Researcher: The target is an OmpA family protein from Mycobacterium, possibly a single domain of it. The site is a helix and its nearby loops, and the binder is an antibody Fv.

Target sequence: APPPPAPACAGLQAAIDAATGGPITFGNDGAGLTPADDRGLTQVATELRACPSAHVSITGYTDNWGSDRVNLPLSGQRAQAVATFLTAQGVSGGQLTVKGLGSANPVAGNDTPGGRAKNRRVEIVVG

Starting design: VH: QVQLQESGAGLVKPSETLSLTCGVAGGSISGSLWSWIRQPPGKGLEWIGEIFSPEITVYNPSLKSRVTISVDTSKSQFSLKLSSVTAADTAVYYCARFRGSDEKGNFFEYWGQGTLVTVSS VL: DIQMTQSPSILSASVGDRVTITCRASQSSDKGLAWYQQKPGKAPTLVIYDGKHLQSGVPSRFSGTESGTEFTLTISSLQPDDFATYYCQQDNITAVTFGQGTKLEIK

A model of the two together, with the target as the first chain:
């Protein structure tokens, strides 16, 4: 039988979303994390360490400019930057799945700079 | 108005390394996809490879073992090195900026003037 | 990888003629095809992107079509400035591929 959810594991997705303020976004040219990202991810790490049975998927994305040849590895680098920060904060690698999906699954239109900025992101999803 | 200019030695000895630099003016080198393309005299165009940011490179599989593309953002330049050259590597070399979009096609938007590199003993 | 077969290799024509250049891909791609014009001693310049869209500044006598893996560039009434070499270009996850070129010569 599955173990009962501990209080720290209940509501984990909401805690992650609150800690980061939504998806982590990126500029045009890389996978760099800002100090605000670091603060949010430090809190995510605390939540994950308190709930070692939980698993999260860390998925990176790009806007649709450039080529698929670049966008796939770039999205993976973005996801990996987040995962690397979390493991440096003591999160077990076994709790994390890391992948890049390139320009798939846009959350805003790619025909404006603002929409592209929203698409250049990493999502952290429990499951 | 992005402008691209190739530079480097026009004569390279066989077995040595061909080395070219592309200067980029009128736009940011960061956040764009930069490419090298070559054309042997009287022949067609061959894509060599591309770089995005300092660390993402993709190379033509037929050349991959011999190609290095790098970027120097502080100088607004990107570079090509092609090792172990032979006479078959004699060509005009172009640098270019690639623009791709699911909605707008994938094409080379800006090209340098090209520079001939001859491989000869 | 995608192989691009371009035909004809050489096309002789007169001012005022309608000409068509064909490119065939060995596989389908979800990326549109581009066409370039190249004059001797110059870099290529973009004519058509996404199979049928004219680049800014390109005369309306140029048009492109696509059907499956077959793509065409048509010039409806040749002008002296149109004699050049034309290349198609497509890309996929592994590479960018150009056609072999079509030299359009004055008859």
């Amino acid at each position: 039988a599955p173990p009962p959810p501990a209080p720290a594991c209940a509501g984990l997705q909401a805690a992650i979303d609150a800690a980061t303020g939504g998806p982590i976004t990126f500029g045009n040219d890389g996978a760099g994390l800002t100090p605000a990202d670091d603060r949010g991810l430090t809190q995510v790490a605390t939540e994950l360490r308190a709930c070692p049975s939980a698993h999260v998927s860390i998925t990176g994305y790009t806007d649709n400019w450039g080529s698929d040849r670049v966008n796939l590895p770039l999205s993976g680098q973005r996801a990996q930057a987040v995962a690397t920060f979390l493991t440096a904060q003591g999160v077990s690698g076994g709790q994390l799945t890391v992948k890049g999906l390139g320009s798939a699954n846009p959350v805003a239109g790619n025909d404006t700079p603002g929409g592209r900025a929203k698409n250049r992101r990493v999502e952290i999803v429990v499951g | 108005q992005v402008q691209l200019q190739e530079s480097g030695a026009g004569l390279v000895k066989p077995s040595e390394t061909l080395s070219l630099t592309c200067g980029v003016a009128g736009g940011s080198i960061s956040g764009s996809l930069w490419s090298w393309i070559r054309q042997p005299p009287g022949k067609g165009l061959e894509w060599i490879g591309e770089i995005f940011s300092p660390e993402i490179t993709v190379y033509n599989p037929s050349l991959k073992s011999r190609v290095t593309i790098s970027v120097d953002t502080s100088k607004s330049q990107f570079s090509l090195k092609l090792s172990s050259v032979t006479a078959a590597d004699t060509a005009v070399y172009y640098c270019a900026r690639f623009r791709g979009s699911d909605e707008k096609g994938n094409f080379f938007e800006y090209w340098g003037q090209g520079t001939l590199v001859t491989v000869s003993s | 990888d995608i192989q691009m077969t371009q035909s004809p290799s050489i096309l002789s024509a007169s001012v005022g003629d309608r000409v068509t250049i064909t490119c065939r891909a060995s596989q389908s791609s979800d990326k549109g095809l581009a066409w370039y014009q190249q004059k001797p001693g110059k870099a290529p310049t973009l004519v058509i992107y996404d199979g049928k869209h004219l680049q800014s500044g390109v005369p309306s006598r140029f048009s492109g079509t696509e059907s499956g893996t077959e793509f065409t560039l048509t010039i409806s009434s040749l002008q002296p400035d149109d004699f050049a070499t034309y290349y198609c270009q497509q890309d996929n996850i592994t590479a960018v591929t150009f056609g072999q070129g079509t030299k359009l010569e004055i008859k």

Modeller: All structures and binding outcomes here are computed predictions, not measurements. Numbering runs sequentially along each chain, with binder residues marked VH or VL and the others belonging to the target.

At the start, R69 forms salt bridges with VH E50 and VL D91, while D68 pairs with VL K31. VH L33, VH F52 and VH I56 gather around the hydrophobic V70.

Researcher: Take the candidate with VH G31S, VH G100Q, VH S101P and VL N92D. Does predicted binding drop?

Modeller: No, it holds about steady, so the starting design stays. VH S31 gains a hydrogen bond and packing with D29, while VH Q100 and VH P101 make little or no contact. VL D92 keeps the bond to R69, which uses its backbone. The added contact brings no clear net benefit in this combination.

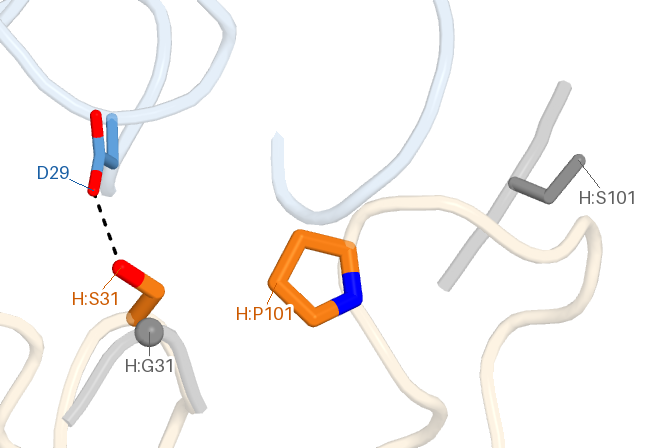
VH S101P and VH G31S with target D29, the old binder overlaid on the new pose, showing old side chains in gray, new ones in orange and the target in blue. In every panel, a dashed line is a polar contact in that particular model; the description keeps to bonds found in a majority of the models.

Researcher: Would VH G31Y, VH E50Q, VH I56W and VL V96W be expected to raise or lower binding?

Modeller: Lower it sharply, most likely. No reliable pose emerges, so the new contacts are unknown. VH E50 bonds to S67 and R69, and neutral glutamine cannot keep the salt bridge. The added aromatic rings might also crowd the interface, so no single edit takes the blame.

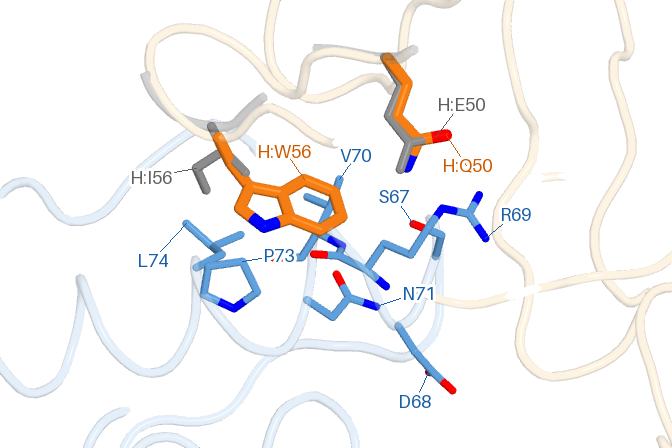
VH I56W and VH E50Q laid onto the earlier pose, with target S67, R69, V70, P73 and L74.

Researcher: Does VH L33R strengthen or weaken the modelled complex?

Modeller: It weakens it greatly. Leucine rests against V70, whereas the arginine variant cannot be placed with confidence. A long, charged side chain probably suits that hydrophobic contact poorly, especially near the positive R69.

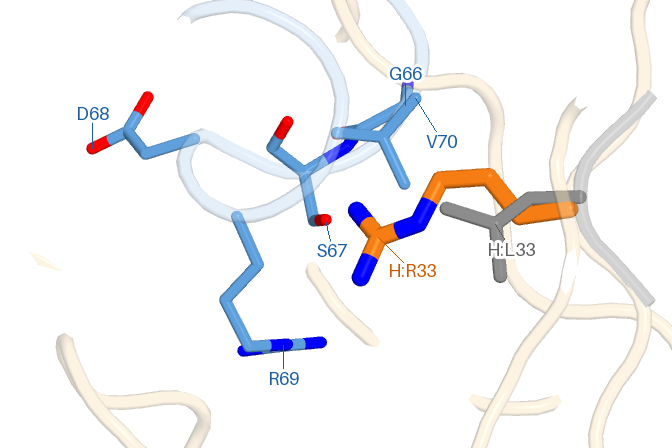
VH L33R laid onto the earlier pose, with target G66 through V70.

Researcher: Should VH F52Y, VH S101G, VL K31N and VL D91W together count as a gain in binding?

Modeller: No, a large loss is predicted, and the pose is uncertain. The edits remove VL K31's salt bridge to D68 and VL D91's to R69, a plausible cause. They also alter the ring lying against D29, V70 and L74, and these effects cannot be separated.

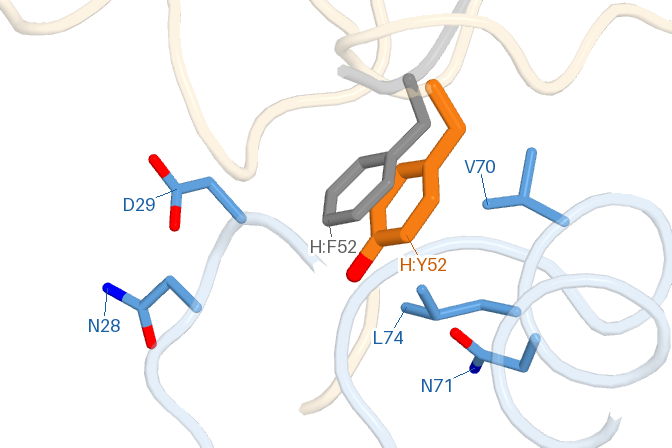
VH F52Y laid onto the earlier pose, with target D29, V70 and L74.

Researcher: Judge VH E50N alone: does binding drop?

Modeller: Yes, predicted binding drops steeply, with no dependable pose. Glutamate reaches both S67 and R69, while asparagine is shorter and uncharged. This isolated edit suggests that the acid's charge, reach or both matter.

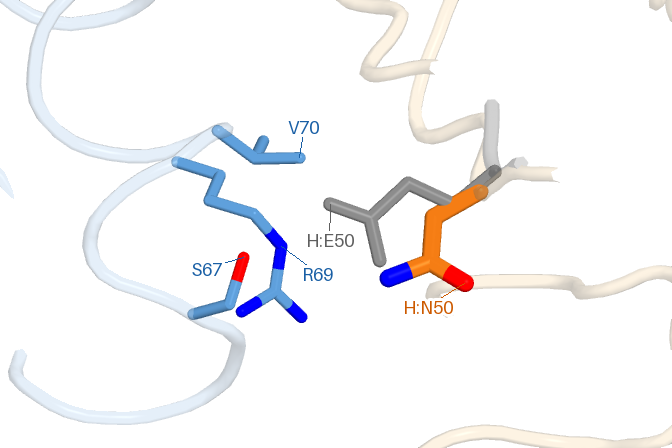
VH E50N laid onto the earlier pose, with target S67, R69 and V70.

Researcher: Relative to the best design so far, would VL D91Y raise or lower binding?

Modeller: It is expected to lower it greatly. Aspartate pairs with R69, and with tyrosine the binder finds no settled placement. An aromatic ring can stack against arginine, but here it apparently cannot replace a compact negative charge.

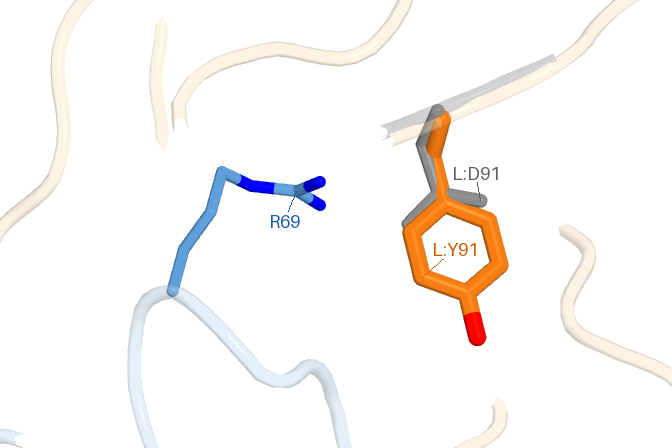
VL D91Y laid onto the earlier pose, with target R69.

Researcher: Do VH I56V, VH G100V, VL N92Y and VL I93H strengthen or weaken the complex?

Modeller: They weaken it in the prediction, leaving the pose unresolved. VH I56 lies along V70, P73, L74 and Q77, and VL I93 against D68 and L72. Shortening one and making the other more polar may cost packing, though the other edits could contribute.

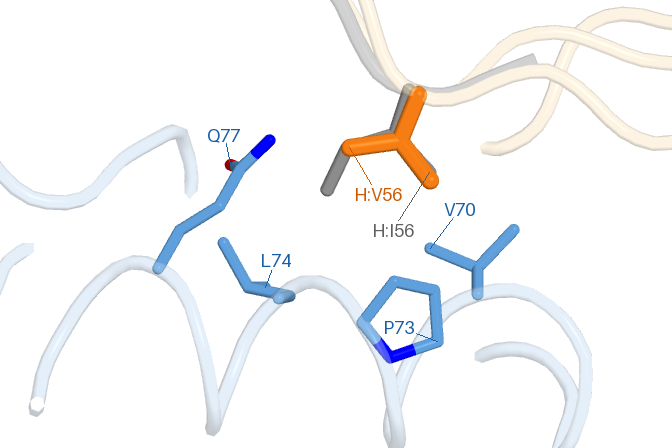
VH I56V laid onto the earlier pose, with target V70, P73, L74 and Q77.

Researcher: Is the candidate with VH I56L, VH V58F, VH F98G and VH D102K a gain-of-binding variant?

Modeller: No, it loses predicted binding. VH L56 retains only P73 from isoleucine's contacts, and VH G98 gives up a light touch on G66, S67 and R69. VH F58 still meets R69. New contacts, VH K102 against W65 and a backbone bond from VH E103 to G66, seem not to compensate.

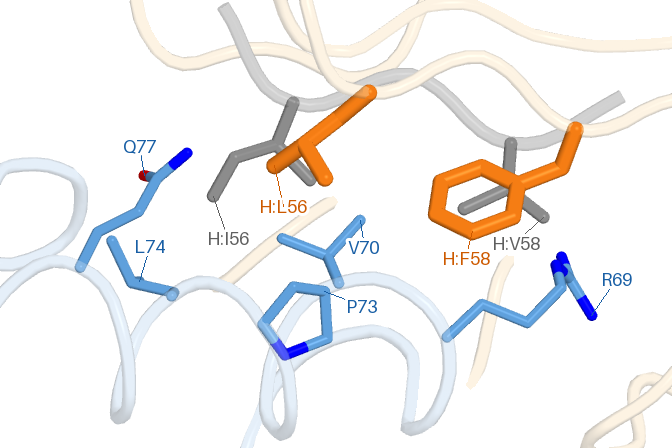
VH I56L and VH V58F with target R69, V70, P73, L74 and Q77.

Researcher: Consider VH E50Q, VH G100N, VH E103Q and VL D91Y. Does binding drop?

Modeller: Yes, computed binding falls a long way, and no pose is trustworthy. VH G100 and VH E103 have little contact to lose, but R69 is stripped of its acidic partners. That probably matters more, since VL D91Y is very damaging alone.

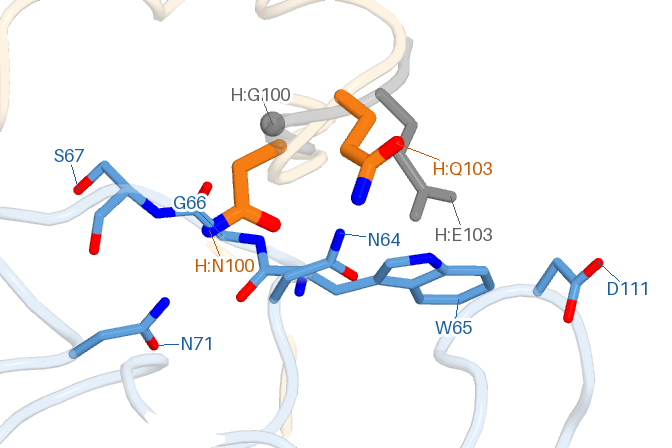
VH G100N and VH E103Q laid onto the earlier pose, with target N64, W65, G66 and D111.

Researcher: Would VH L33F be expected to raise or lower binding?

Modeller: Lower it, most likely. Phenylalanine keeps the V70 contact and adds G66, so the contacts do not explain the loss. The rigid ring may fit less comfortably than leucine. The starting design is still the best design so far.

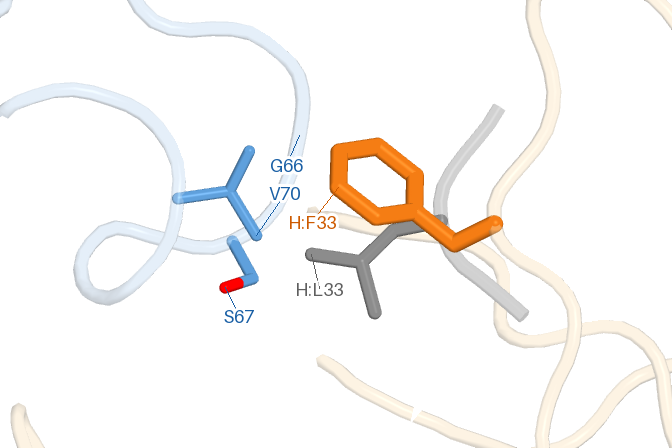
VH L33F with target G66, S67 and V70.

Researcher: Does VL V96S strengthen or weaken the complex?

Modeller: It strengthens the modelled complex and is carried forward. Both valine and the smaller, polar serine only graze R69. Elsewhere, VH F98 settles against G66 and VH F52 loses its packing with D29. Serine may allow a small readjustment, but its own contacts do not explain the gain.

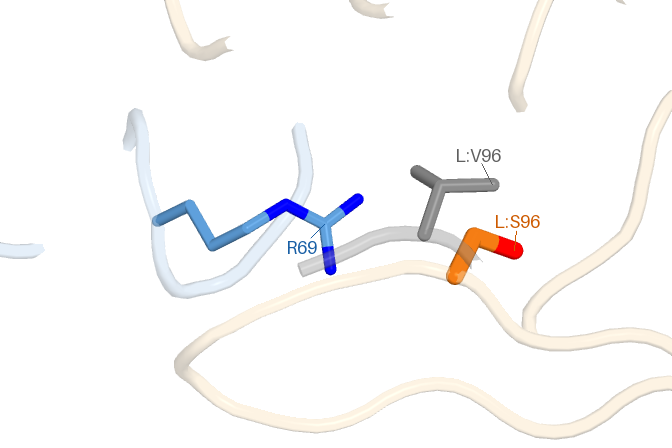
VL V96S with target R69.

Researcher: On that background, should VH D102E be considered a gain-of-binding edit?

Modeller: No, it is predicted to lose binding. In the best design so far, the aspartate hydrogen-bonds to N110. With glutamate the pose shifts: it forms a salt bridge with R78 and bonds to N28 and W65, but sits close to the acidic D29 and D63. VH L33 and VH F98 also lose their packing against G66. Repulsion and lost packing may outweigh the new bonds.

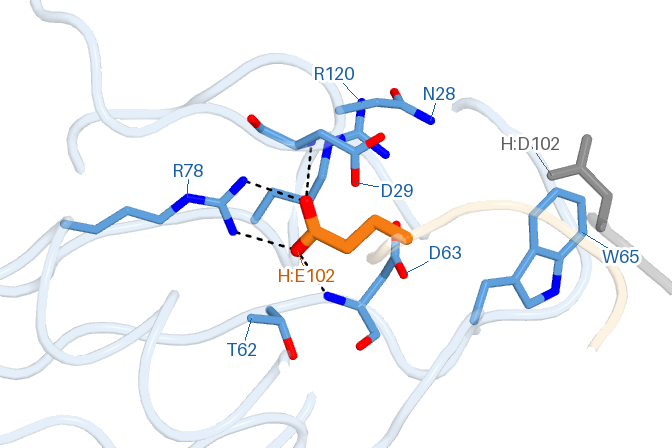
VH D102E, the old binder overlaid on the new pose, with target N28, D29, D63, W65 and R78.

Researcher: Judge VL A95E: does binding drop?

Modeller: Yes, it drops in the prediction. Alanine and glutamate make the same backbone hydrogen bond to R69, so the contacts leave this unexplained. Another acid near that arginine is not automatically useful.

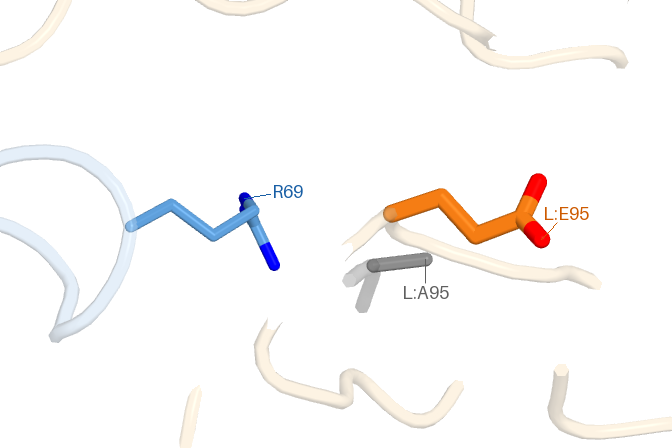
VL A95E with target R69.

Researcher: Would VH I56L by itself be expected to raise or lower binding?

Modeller: Raise it, most likely, and it joins VL V96S in the best design so far. Both side chains touch V70 and L74 here, so a better fit from leucine's different branching is only an inference. The same edit appears in an earlier losing candidate, which shows why a group's result cannot be assigned to each member.

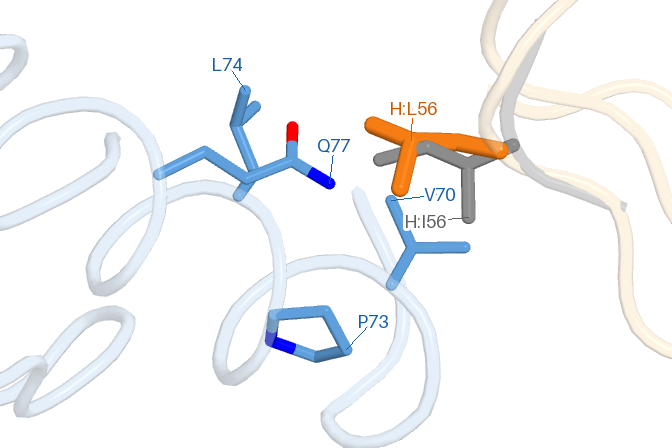
VH I56L with target V70, P73, L74 and Q77.

Researcher: Do VH F52K, VH F98W, VH G100T and VH D102E strengthen or weaken the complex?

Modeller: They strengthen the predicted complex, and all are kept. VH K52 preserves phenylalanine's packing with D29, V70 and L74, adding a salt bridge to D29 and a hydrogen bond to the W65 backbone. Lysine's hydrocarbon stem and charged tip plausibly suit a hydrophobic patch beside an acid.

VH W98 keeps the packing with G66 and S67 and bonds to the G66 backbone, as phenylalanine's ring cannot. VH T100 trades glycine's backbone bond with N64 for bonding and packing with W65. VH E102 bonds to the backbones of N110 and D111, where aspartate bonds to N64 and N110, though D111's like charge remains close. Elsewhere, VH S30, VH G31 and VH R99 gain hydrogen bonds to N28, D29 and N64 respectively.

The credit belongs to the group. VH D102E alone is unfavorable in a different pose, so its effect may depend on its neighbors.

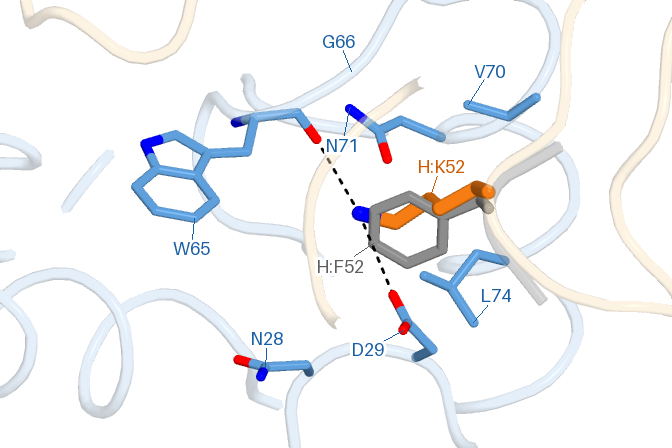
VH F52K with target D29, W65, V70 and L74.

Researcher: Should VH R99T be considered a gain-of-binding edit?

Modeller: No, it loses predicted binding, so arginine stays. Arginine hydrogen-bonds to the N64 backbone, while threonine merely brushes G66, probably lacking the reach. VH S101 also loses its bond to N64, and VL I93 exchanges contact with R69 for L72.

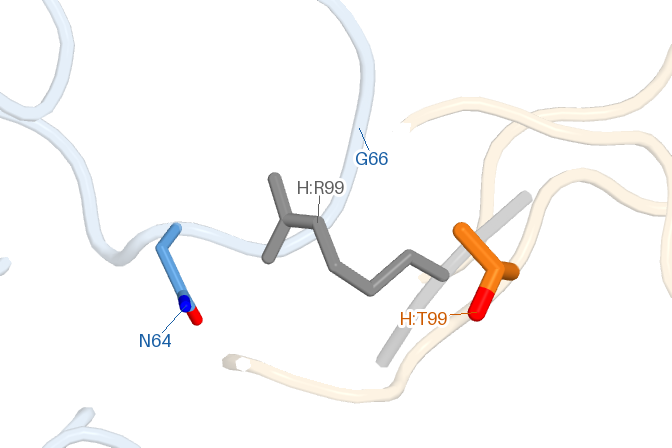
VH R99T with target N64 and G66.

Researcher: Which design is best overall?

Modeller: The one carrying VL V96S, VH I56L, VH F52K, VH F98W, VH G100T and VH D102E. It is predicted to bind far better than the start, with a confidently modelled interface.

Final design: VH: QVQLQESGAGLVKPSETLSLTCGVAGGSISGSLWSWIRQPPGKGLEWIGEIKSPELTVYNPSLKSRVTISVDTSKSQFSLKLSSVTAADTAVYYCARWRTSEEKGNFFEYWGQGTLVTVSS VL: DIQMTQSPSILSASVGDRVTITCRASQSSDKGLAWYQQKPGKAPTLVIYDGKHLQSGVPSRFSGTESGTEFTLTISSLQPDDFATYYCQQDNITASTFGQGTKLEIK

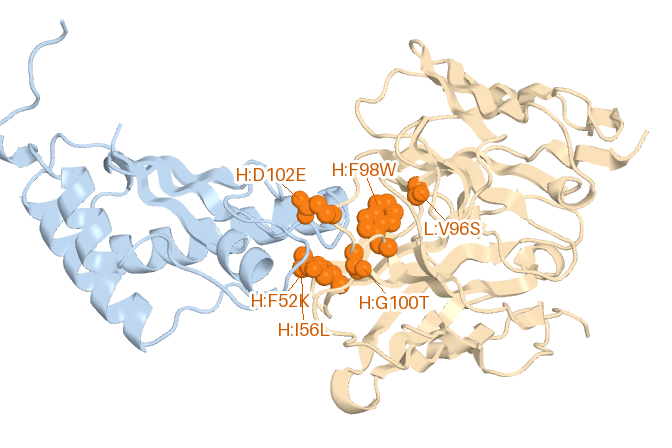
The whole final complex, with the target in pale blue, the binder in pale orange and side chains that differ from the start as orange spheres.

Researcher: What does this target want from a binder?

Modeller: The predictions favor acids at VH E50 and VL D91 to hold R69, with VL K31 retained opposite D68. Around V70 and L74 they favor medium-sized aliphatic side chains, namely VH L33 and VH L56. Serine is preferred to valine at VL position 96, for unclear reasons.

Toward the target's loops, they favor side chains that can both pack and hydrogen-bond: VH K52 at D29, VH W98 at G66, VH T100 at W65 and VH E102 at N110 and D111, supported only as a set. The long VH R99 is worth keeping for the N64 backbone.

They argue against neutralizing R69's partners, putting arginine or phenylalanine at VH position 33, adding glutamate at VL position 95, or making VH D102E alone. Extra contacts by themselves do not ensure better predicted binding.